Tuning a minibinder against PemK

The starting design is an 80-residue helical minibinder that rests two loops and a helix against the growth inhibitor PemK from Halobacteria. All structures and binding effects here are computed predictions, not experimental measurements.

Target: MTDTNRFQKGDVFWAPDPFRRGSNPRLWVVLAADSLPYPGEEYLCAALTTSNLPRNFEVGDDWVSGKDPTKTSYCSPWVVATIKHDAVVNPQGKVTESFADEMIVECKQYLGPQ

Starting design: MSEAEKAAEAVREALRTGPIAAADLIAEFNEPGEIEKVKEAVREVKRQGITEEEFRQALEKSPKMFPAKIFWLLNIYRKL

The predicted pose of the binder on its target:
Amino acid sequence: MTDTNRFQKGDVFWAPDPFRRGSNPRLWVVLAADSLPYPGEEYLCAALTTSNLPRNFEVGDDWVSGKDPTKTSYCSPWVVATIKHDAVVNPQGKVTESFADEMIVECKQYLGPQ
Amino acid sequence: MSEAEKAAEAVREALRTGPIAAADLIAEFNEPGEIEKVKEAVREVKRQGITEEEFRQALEKSPKMFPAKIFWLLNIYRKL
């Protein structure tokens, strides 16, 4: 069995929010990993939240593993950051690749040219 | 008794059933404040004589695990 030492698209982990220094860790879903210049060292991620804000997307049945049954998670595809591997606090789970692909599509809608 | 010590005791009890049961239990420690539970649980697995390869195989057979977490846990095992 080949083991991987890095997170991949759809993986979900706890890590600090780089724009809220000193805040508690939050959940991030990996949108890109191997396509970045430093594979396994950095991940392009979108934030998860328990707040059902406008234009959030419910994860729901898209959890493959690691769903917390006491919470409903939503992805905010405009809240994007590059997260360093060494900043990861604890792995949470994994969502379907199709959900991650949908979040990539939604994130792109914000980038334009307009 | 600390939360980490309670986790080690729970792992010891789960190992009576087998290493897959211990892997399933460890999979549930995914909150950021539970990293010390994870470390103590993995230390207990090692303390009970489960080898790295046996642990890897149990993790791979756990339906609650995913590849990145398996590698994460094996890295912890190696450092202890």

In one binder loop, F29, N30 and E31 form backbone hydrogen bonds with target strand residue N90, while P32 lies against target W14 and P25. Binder F66, in another loop, covers target D11 and P91 through K94. Helix 5 sets A68, K69, F71 and W72 against the target's N-terminal loop and the surface around P91.

1. Q: Binder N30 makes backbone hydrogen bonds to target W14 and N90 and touches Q92, F71 meets target T4 and N5, and E60 in helix 4 has no lasting contact. What do N30->V, E60->D and F71->M do?

A: They are predicted to diminish binding, so the starting design remains the current lead. No reliable pose emerges to show which swap is responsible.

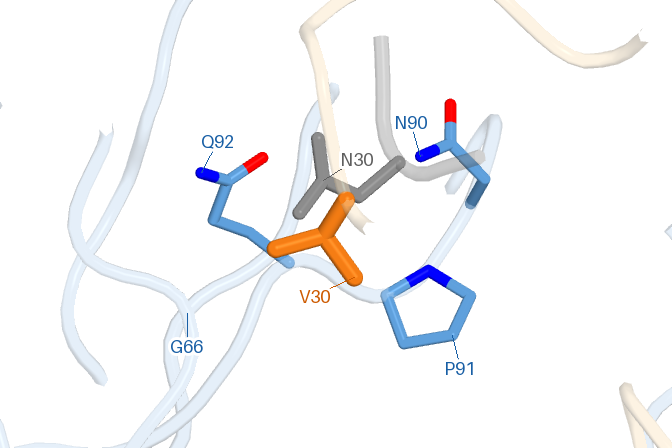
N30->V near target G66, N90, P91 and Q92, with the old side chain gray, the new one orange and target residues blue. Each close-up shows one of several predicted models, with close polar atoms joined by dashes; the text goes by what most predictions agree on, which may be fewer bonds.

2. Q: What if the same loop asparagine takes N30->L, alongside P67->S at a helix 5 position that grazes target T4?

A: The variant is far less likely to bind, by the model, and its placement is uncertain. Asparagine and proline both have unusual backbone preferences, so either loss could disturb the local shape.

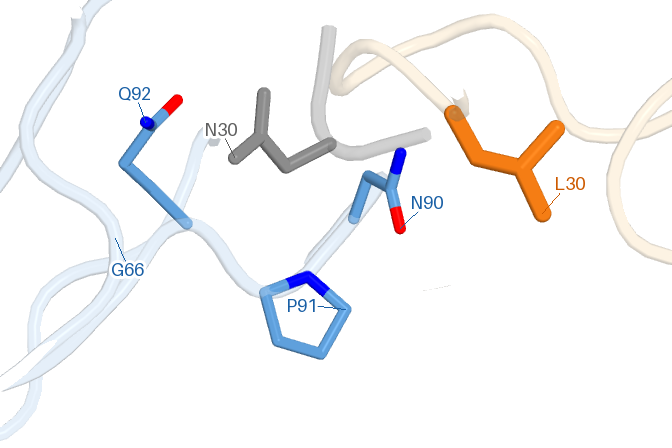
N30->L, overlaid on the lead's pose, near target G66, N90, P91 and Q92.

3. Q: Binder I35, in helix 3, skims target V89 and N90. How does I35->M fare?

A: It is predicted to be neutral and is not kept. Methionine settles against target N90 while binder F66 leaves target D11, changes that may be minor or may cancel.

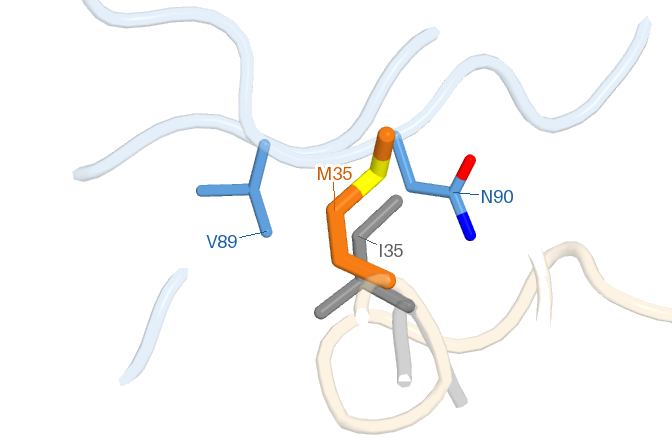
I35->M beside target V89 and N90.

4. Q: Besides its backbone bond, binder E31 forms a salt bridge with target K71 and lies near the like-charged D68. What follows from E31->L with I35->F and F71->M?

A: The design is far inferior by the score. Added bulk at position 35 might crowd the loop, but without a dependable pose this is conjecture.

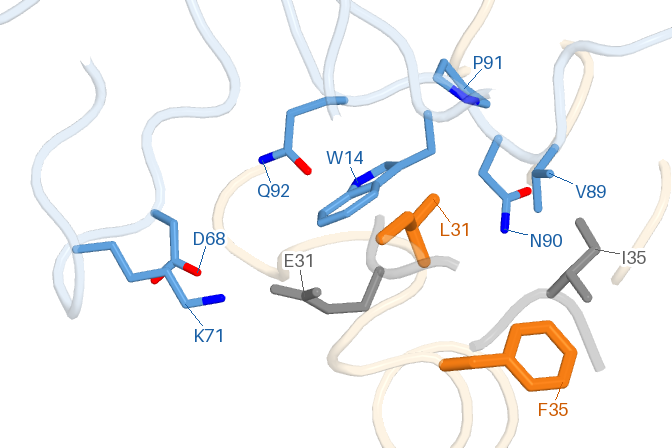
E31->L and I35->F among target W14, D68, K71, V89 and N90.

5. Q: Binder F66 covers target D11 and P91 through K94, and F71 leans on target T4 and N5. What about F66->G with F71->E?

A: The pair is predicted to be strongly deleterious, with no well-defined complex. Glycine removes a broadly packed ring, a plausible cause, though the glutamate may contribute.

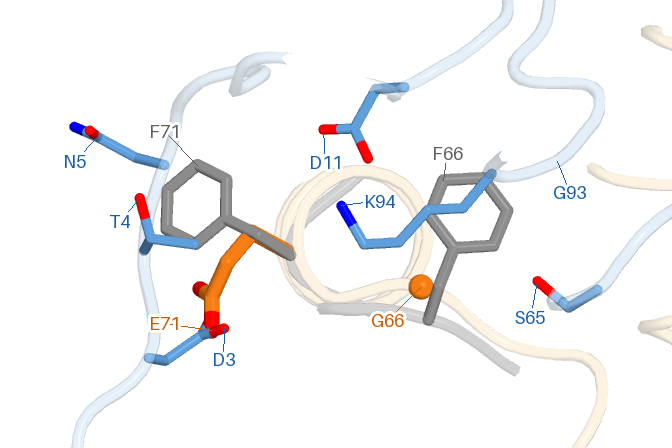
F66->G and F71->E, overlaid on the lead's pose, near target T4, N5, D11, G93 and K94.

6. Q: Binder loop residue G33 has no persistent target contact. Does G33->E matter?

A: It is predicted to boost binding and joins the current lead. E33 also lacks a steady partner, but binder F71 gains target F7 and H85, and F66 trades target D11 and K94 for S65. The effect seems indirect, perhaps through a less flexible loop.

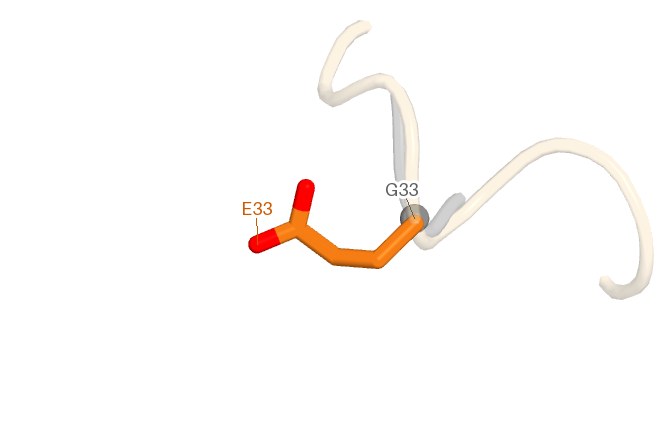
G33->E, with no target residue near enough to draw.

7. Q: Binder F29 and N30 bond to target N90 through backbone atoms, and F71 now touches target N5, R6, F7 and H85. What comes of F29->W, N30->A and F71->Y?

A: Binding is predicted to diminish sharply, and no trustworthy pose remains. Altering two neighbors may distort the bonded loop, although no swap is isolated.

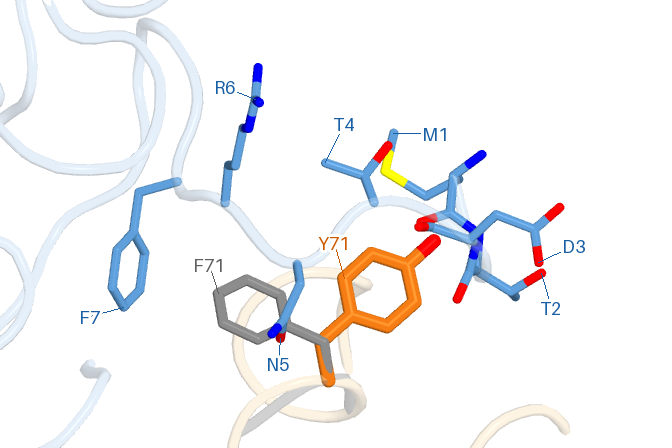
F71->Y, overlaid on the lead's pose, beside target M1 through F7.

8. Q: Binder R56 in helix 4 has no steady contact, and N75 in helix 5 brushes target N5. How do R56->K and N75->K perform?

A: The variant is inferior by the score. K75 only grazes target N5 and H85, K56 stays unengaged, and binder F71 loses target H85. These small changes offer no firm explanation.

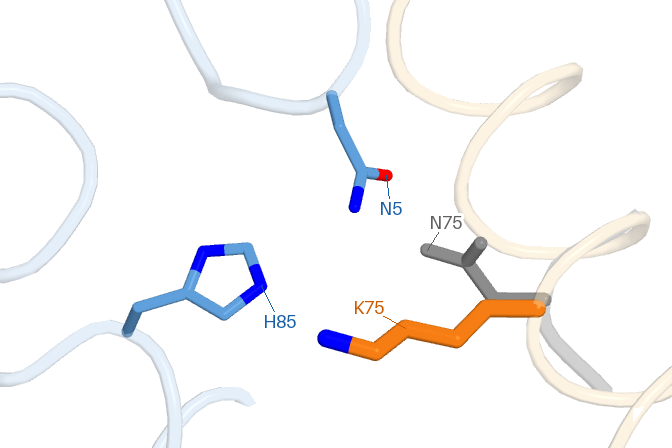
N75->K near target N5 and H85.

9. Q: Binder E31 pairs with target K71 close to D68, while I20 in helix 2 makes no regular contact. What do I20->V and E31->K bring?

A: They are predicted to be beneficial, and both are kept. K31 forms a salt bridge with target D68 and retains the backbone bond to N90, while V20 remains unengaged. Binder N30 exchanges its bond to target N90 for one to Q92, and F66 regains target D11 and K94. Turning repulsion into attraction is a likely reason, though the swaps are not tested separately.

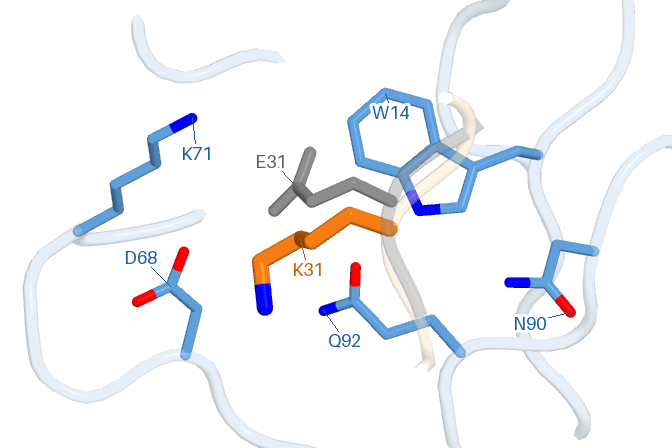
E31->K among target W14, D68, K71, N90 and Q92.

10. Q: In helix 5, binder A68 touches target F7, and F71 touches target N5. What is the effect of A68->F with F71->T?

A: By the model, this design is much less likely to bind. F68 reaches target T4 through F7 and H85, and T71 bonds to the T4 backbone, but binder W72 loses target V89. Despite its added contacts, the larger side chain at 68 may wedge the helix out of position.

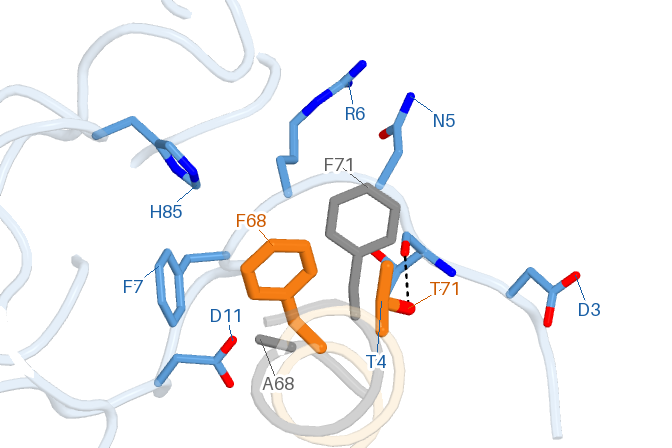
A68->F and F71->T near target T4, N5, R6, F7 and H85.

11. Q: Binder F29 has a backbone bond to target N90, and F66 again spans target D11 and P91 through K94. How do F29->E and F66->L compare?

A: They are far inferior by the score, with no reliable placement. Leucine may cover the strand less well than a flat ring, or glutamate may unsettle the other loop.

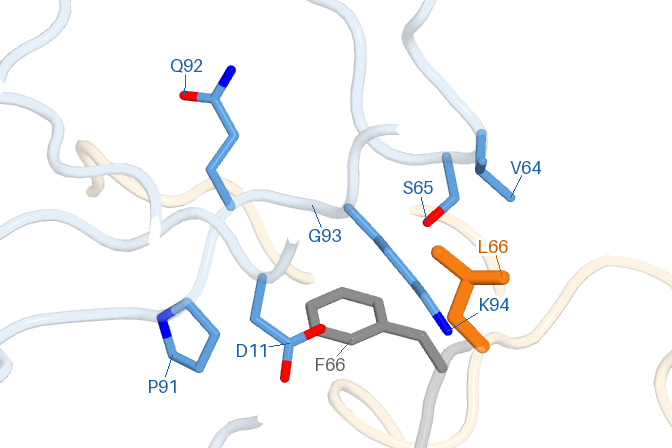
F66->L, overlaid on the lead's pose, near target D11, S65 and P91 through K94.

12. Q: Neither binder E28, in helix 2, nor N75 now holds a steady contact. What happens when E28->D and N75->D accompany F29->L at the position bonded to target N90?

A: The combination is predicted to be highly deleterious, and its pose is unresolved. Although F29 bonds through the backbone, its ring may support the loop's shape.

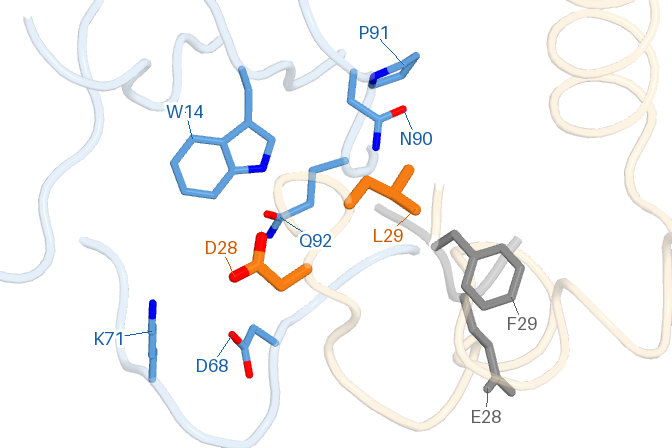
F29->L and E28->D, overlaid on the lead's pose, near target W14, D68, N90 and Q92.

13. Q: Binder W72 lies against target F7, V88, V89 and P91, F71 meets target N5, and loop residue K64 skims target S65. What about K64->M, F71->H and W72->H?

A: Binding is predicted to diminish greatly, leaving no convincing pose. Smaller, more polar histidine probably suits the hydrophobic patch less well than tryptophan, though the other swaps may share the blame.

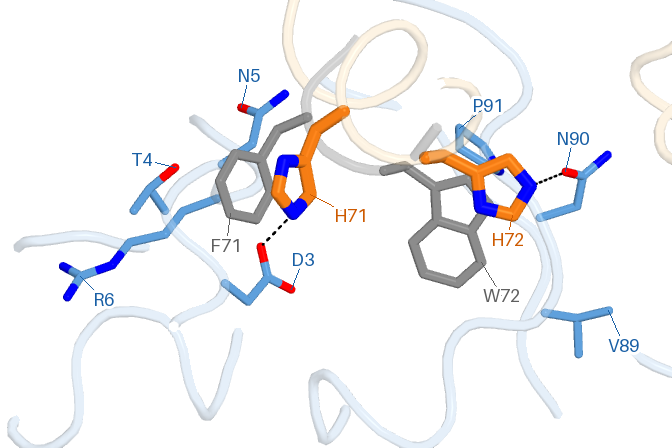
W72->H and F71->H near target T4, N5, V89, N90 and P91.

14. Q: Binder P32 rests on target W14 and P25. What results from P32->Y, with E28->D and N75->D again at those unengaged positions?

A: The variant is more likely to bind, by the model, and becomes the current lead. Y32 keeps both contacts and adds packing and a hydrogen bond with target N24, plausibly the source of the gain. D28 has no steady partner, and D75 brushes target N5. Their presence here points to F29->L as the likely problem in trial 12.

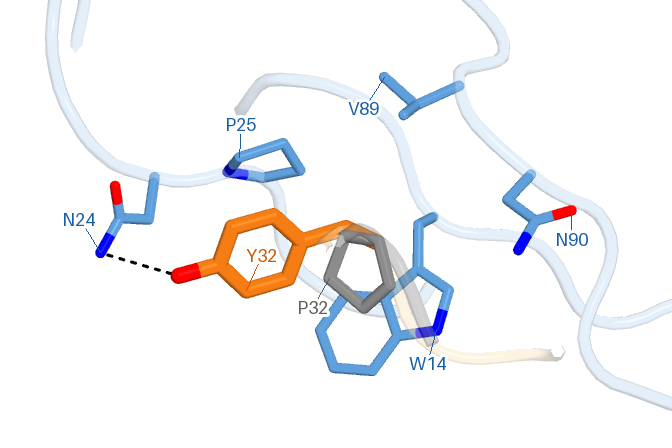
P32->Y beside target W14, N24 and P25.

15. Q: Binder N30 now bonds to target W14, G66 and Q92, and Y32 to target N24. How do N30->F and Y32->F fare?

A: They are predicted to be deleterious. F30 keeps the W14 backbone bond and touches target D68 and Q92, and F32 preserves its packing. However, the hydrogen bonds to G66, Q92 and N24 vanish, and binder W72 loses target V89. Packing apparently fails to replace those polar groups.

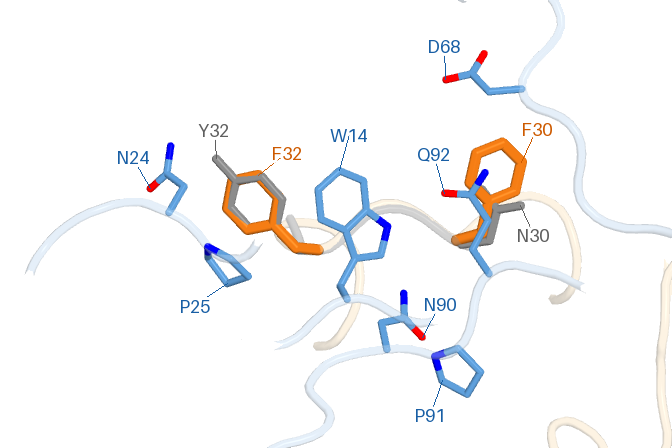
N30->F and Y32->F among target W14, N24, P25, D68 and Q92.

16. Q: Binder K31 touches target W14, pairs with D68 and bonds to N90, while F71 lies along target D3, T4 and N5. What do K31->G and F71->S do?

A: The pair is superior by the score and is carried forward. The binder shifts, and G31, without the salt bridge, makes backbone bonds to target N90 and Q92. S71 bonds to the target's T4 backbone and touches N5. Binder F29 switches from target N90 to Q92, D28 bonds to target G66, Y32 gains target V89, and N30 loses its bonds to target W14 and G66. Glycine may let the loop fit the strand differently, while serine may suit the polar N-terminal loop, but their shares are unknown.

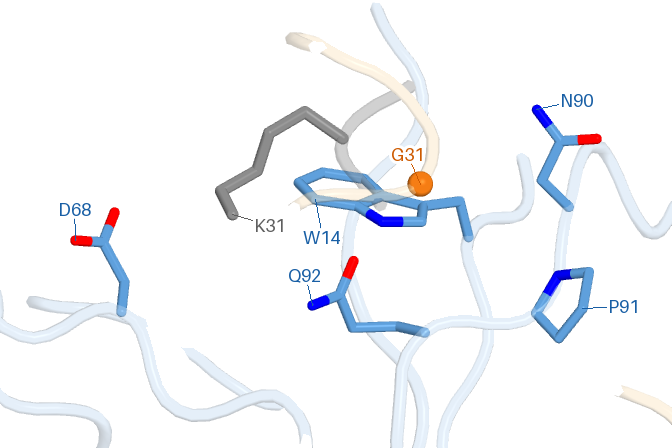
K31->G near target W14, D68, N90 and Q92.

17. Q: Binder Y32 now sits against target W14, P25 and V89, while R56 remains unengaged. What follows from Y32->W and R56->E?

A: They are predicted to diminish binding severely. W32 touches the same residues, E56 finds no steady partner, and binder E33 gains a salt bridge with target K71. These contacts do not explain the loss.

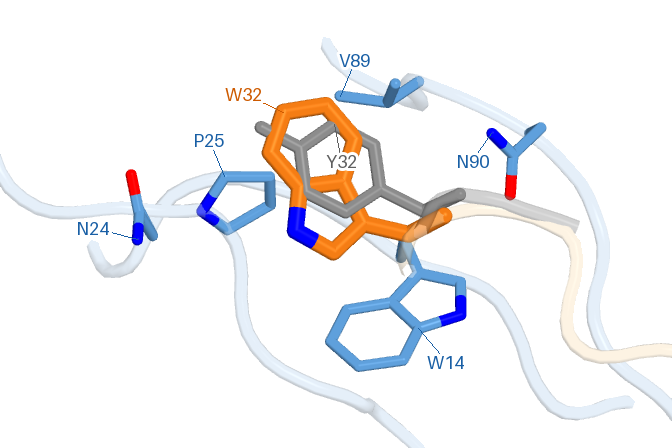
Y32->W beside target W14, N24, P25 and V89.

The best design comes from trial 16 and is far superior to the start by the score, with a confidently predicted interface. Its net swaps are I20->V, E28->D, E31->G, P32->Y, G33->E, F71->S and N75->D.

Final design: MSEAEKAAEAVREALRTGPVAAADLIADFNGYEEIEKVKEAVREVKRQGITEEEFRQALEKSPKMFPAKISWLLDIYRKL

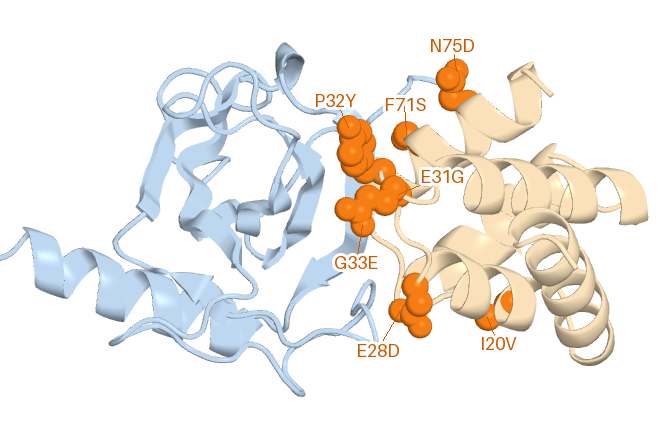
The final complex, with the target pale blue, the binder pale orange and side chains that differ from the start as orange spheres.

The predictions favor a binder loop that makes backbone hydrogen bonds to target N90 and Q92, with phenylalanine at 29 and glycine at 31. Around these, aspartate at 28 bonds to target G66, tyrosine at 32 covers target W14, P25 and V89, and glutamate at 33 touches W14. If position 31 is charged, lysine appears to suit nearby target D68 better than glutamate.

They also favor large aromatics, binder F66 and W72, around target P91, backbone bonds from binder positions 63 to 65 to target S65 and K94, and the small A68 and S71 facing the target's N-terminal loop. They argue against bulk at 68, against tryptophan at 32 combined with glutamate at 56, and against replacing binder F29, N30, F66 or W72, although each of these warnings rests on swaps made in combination.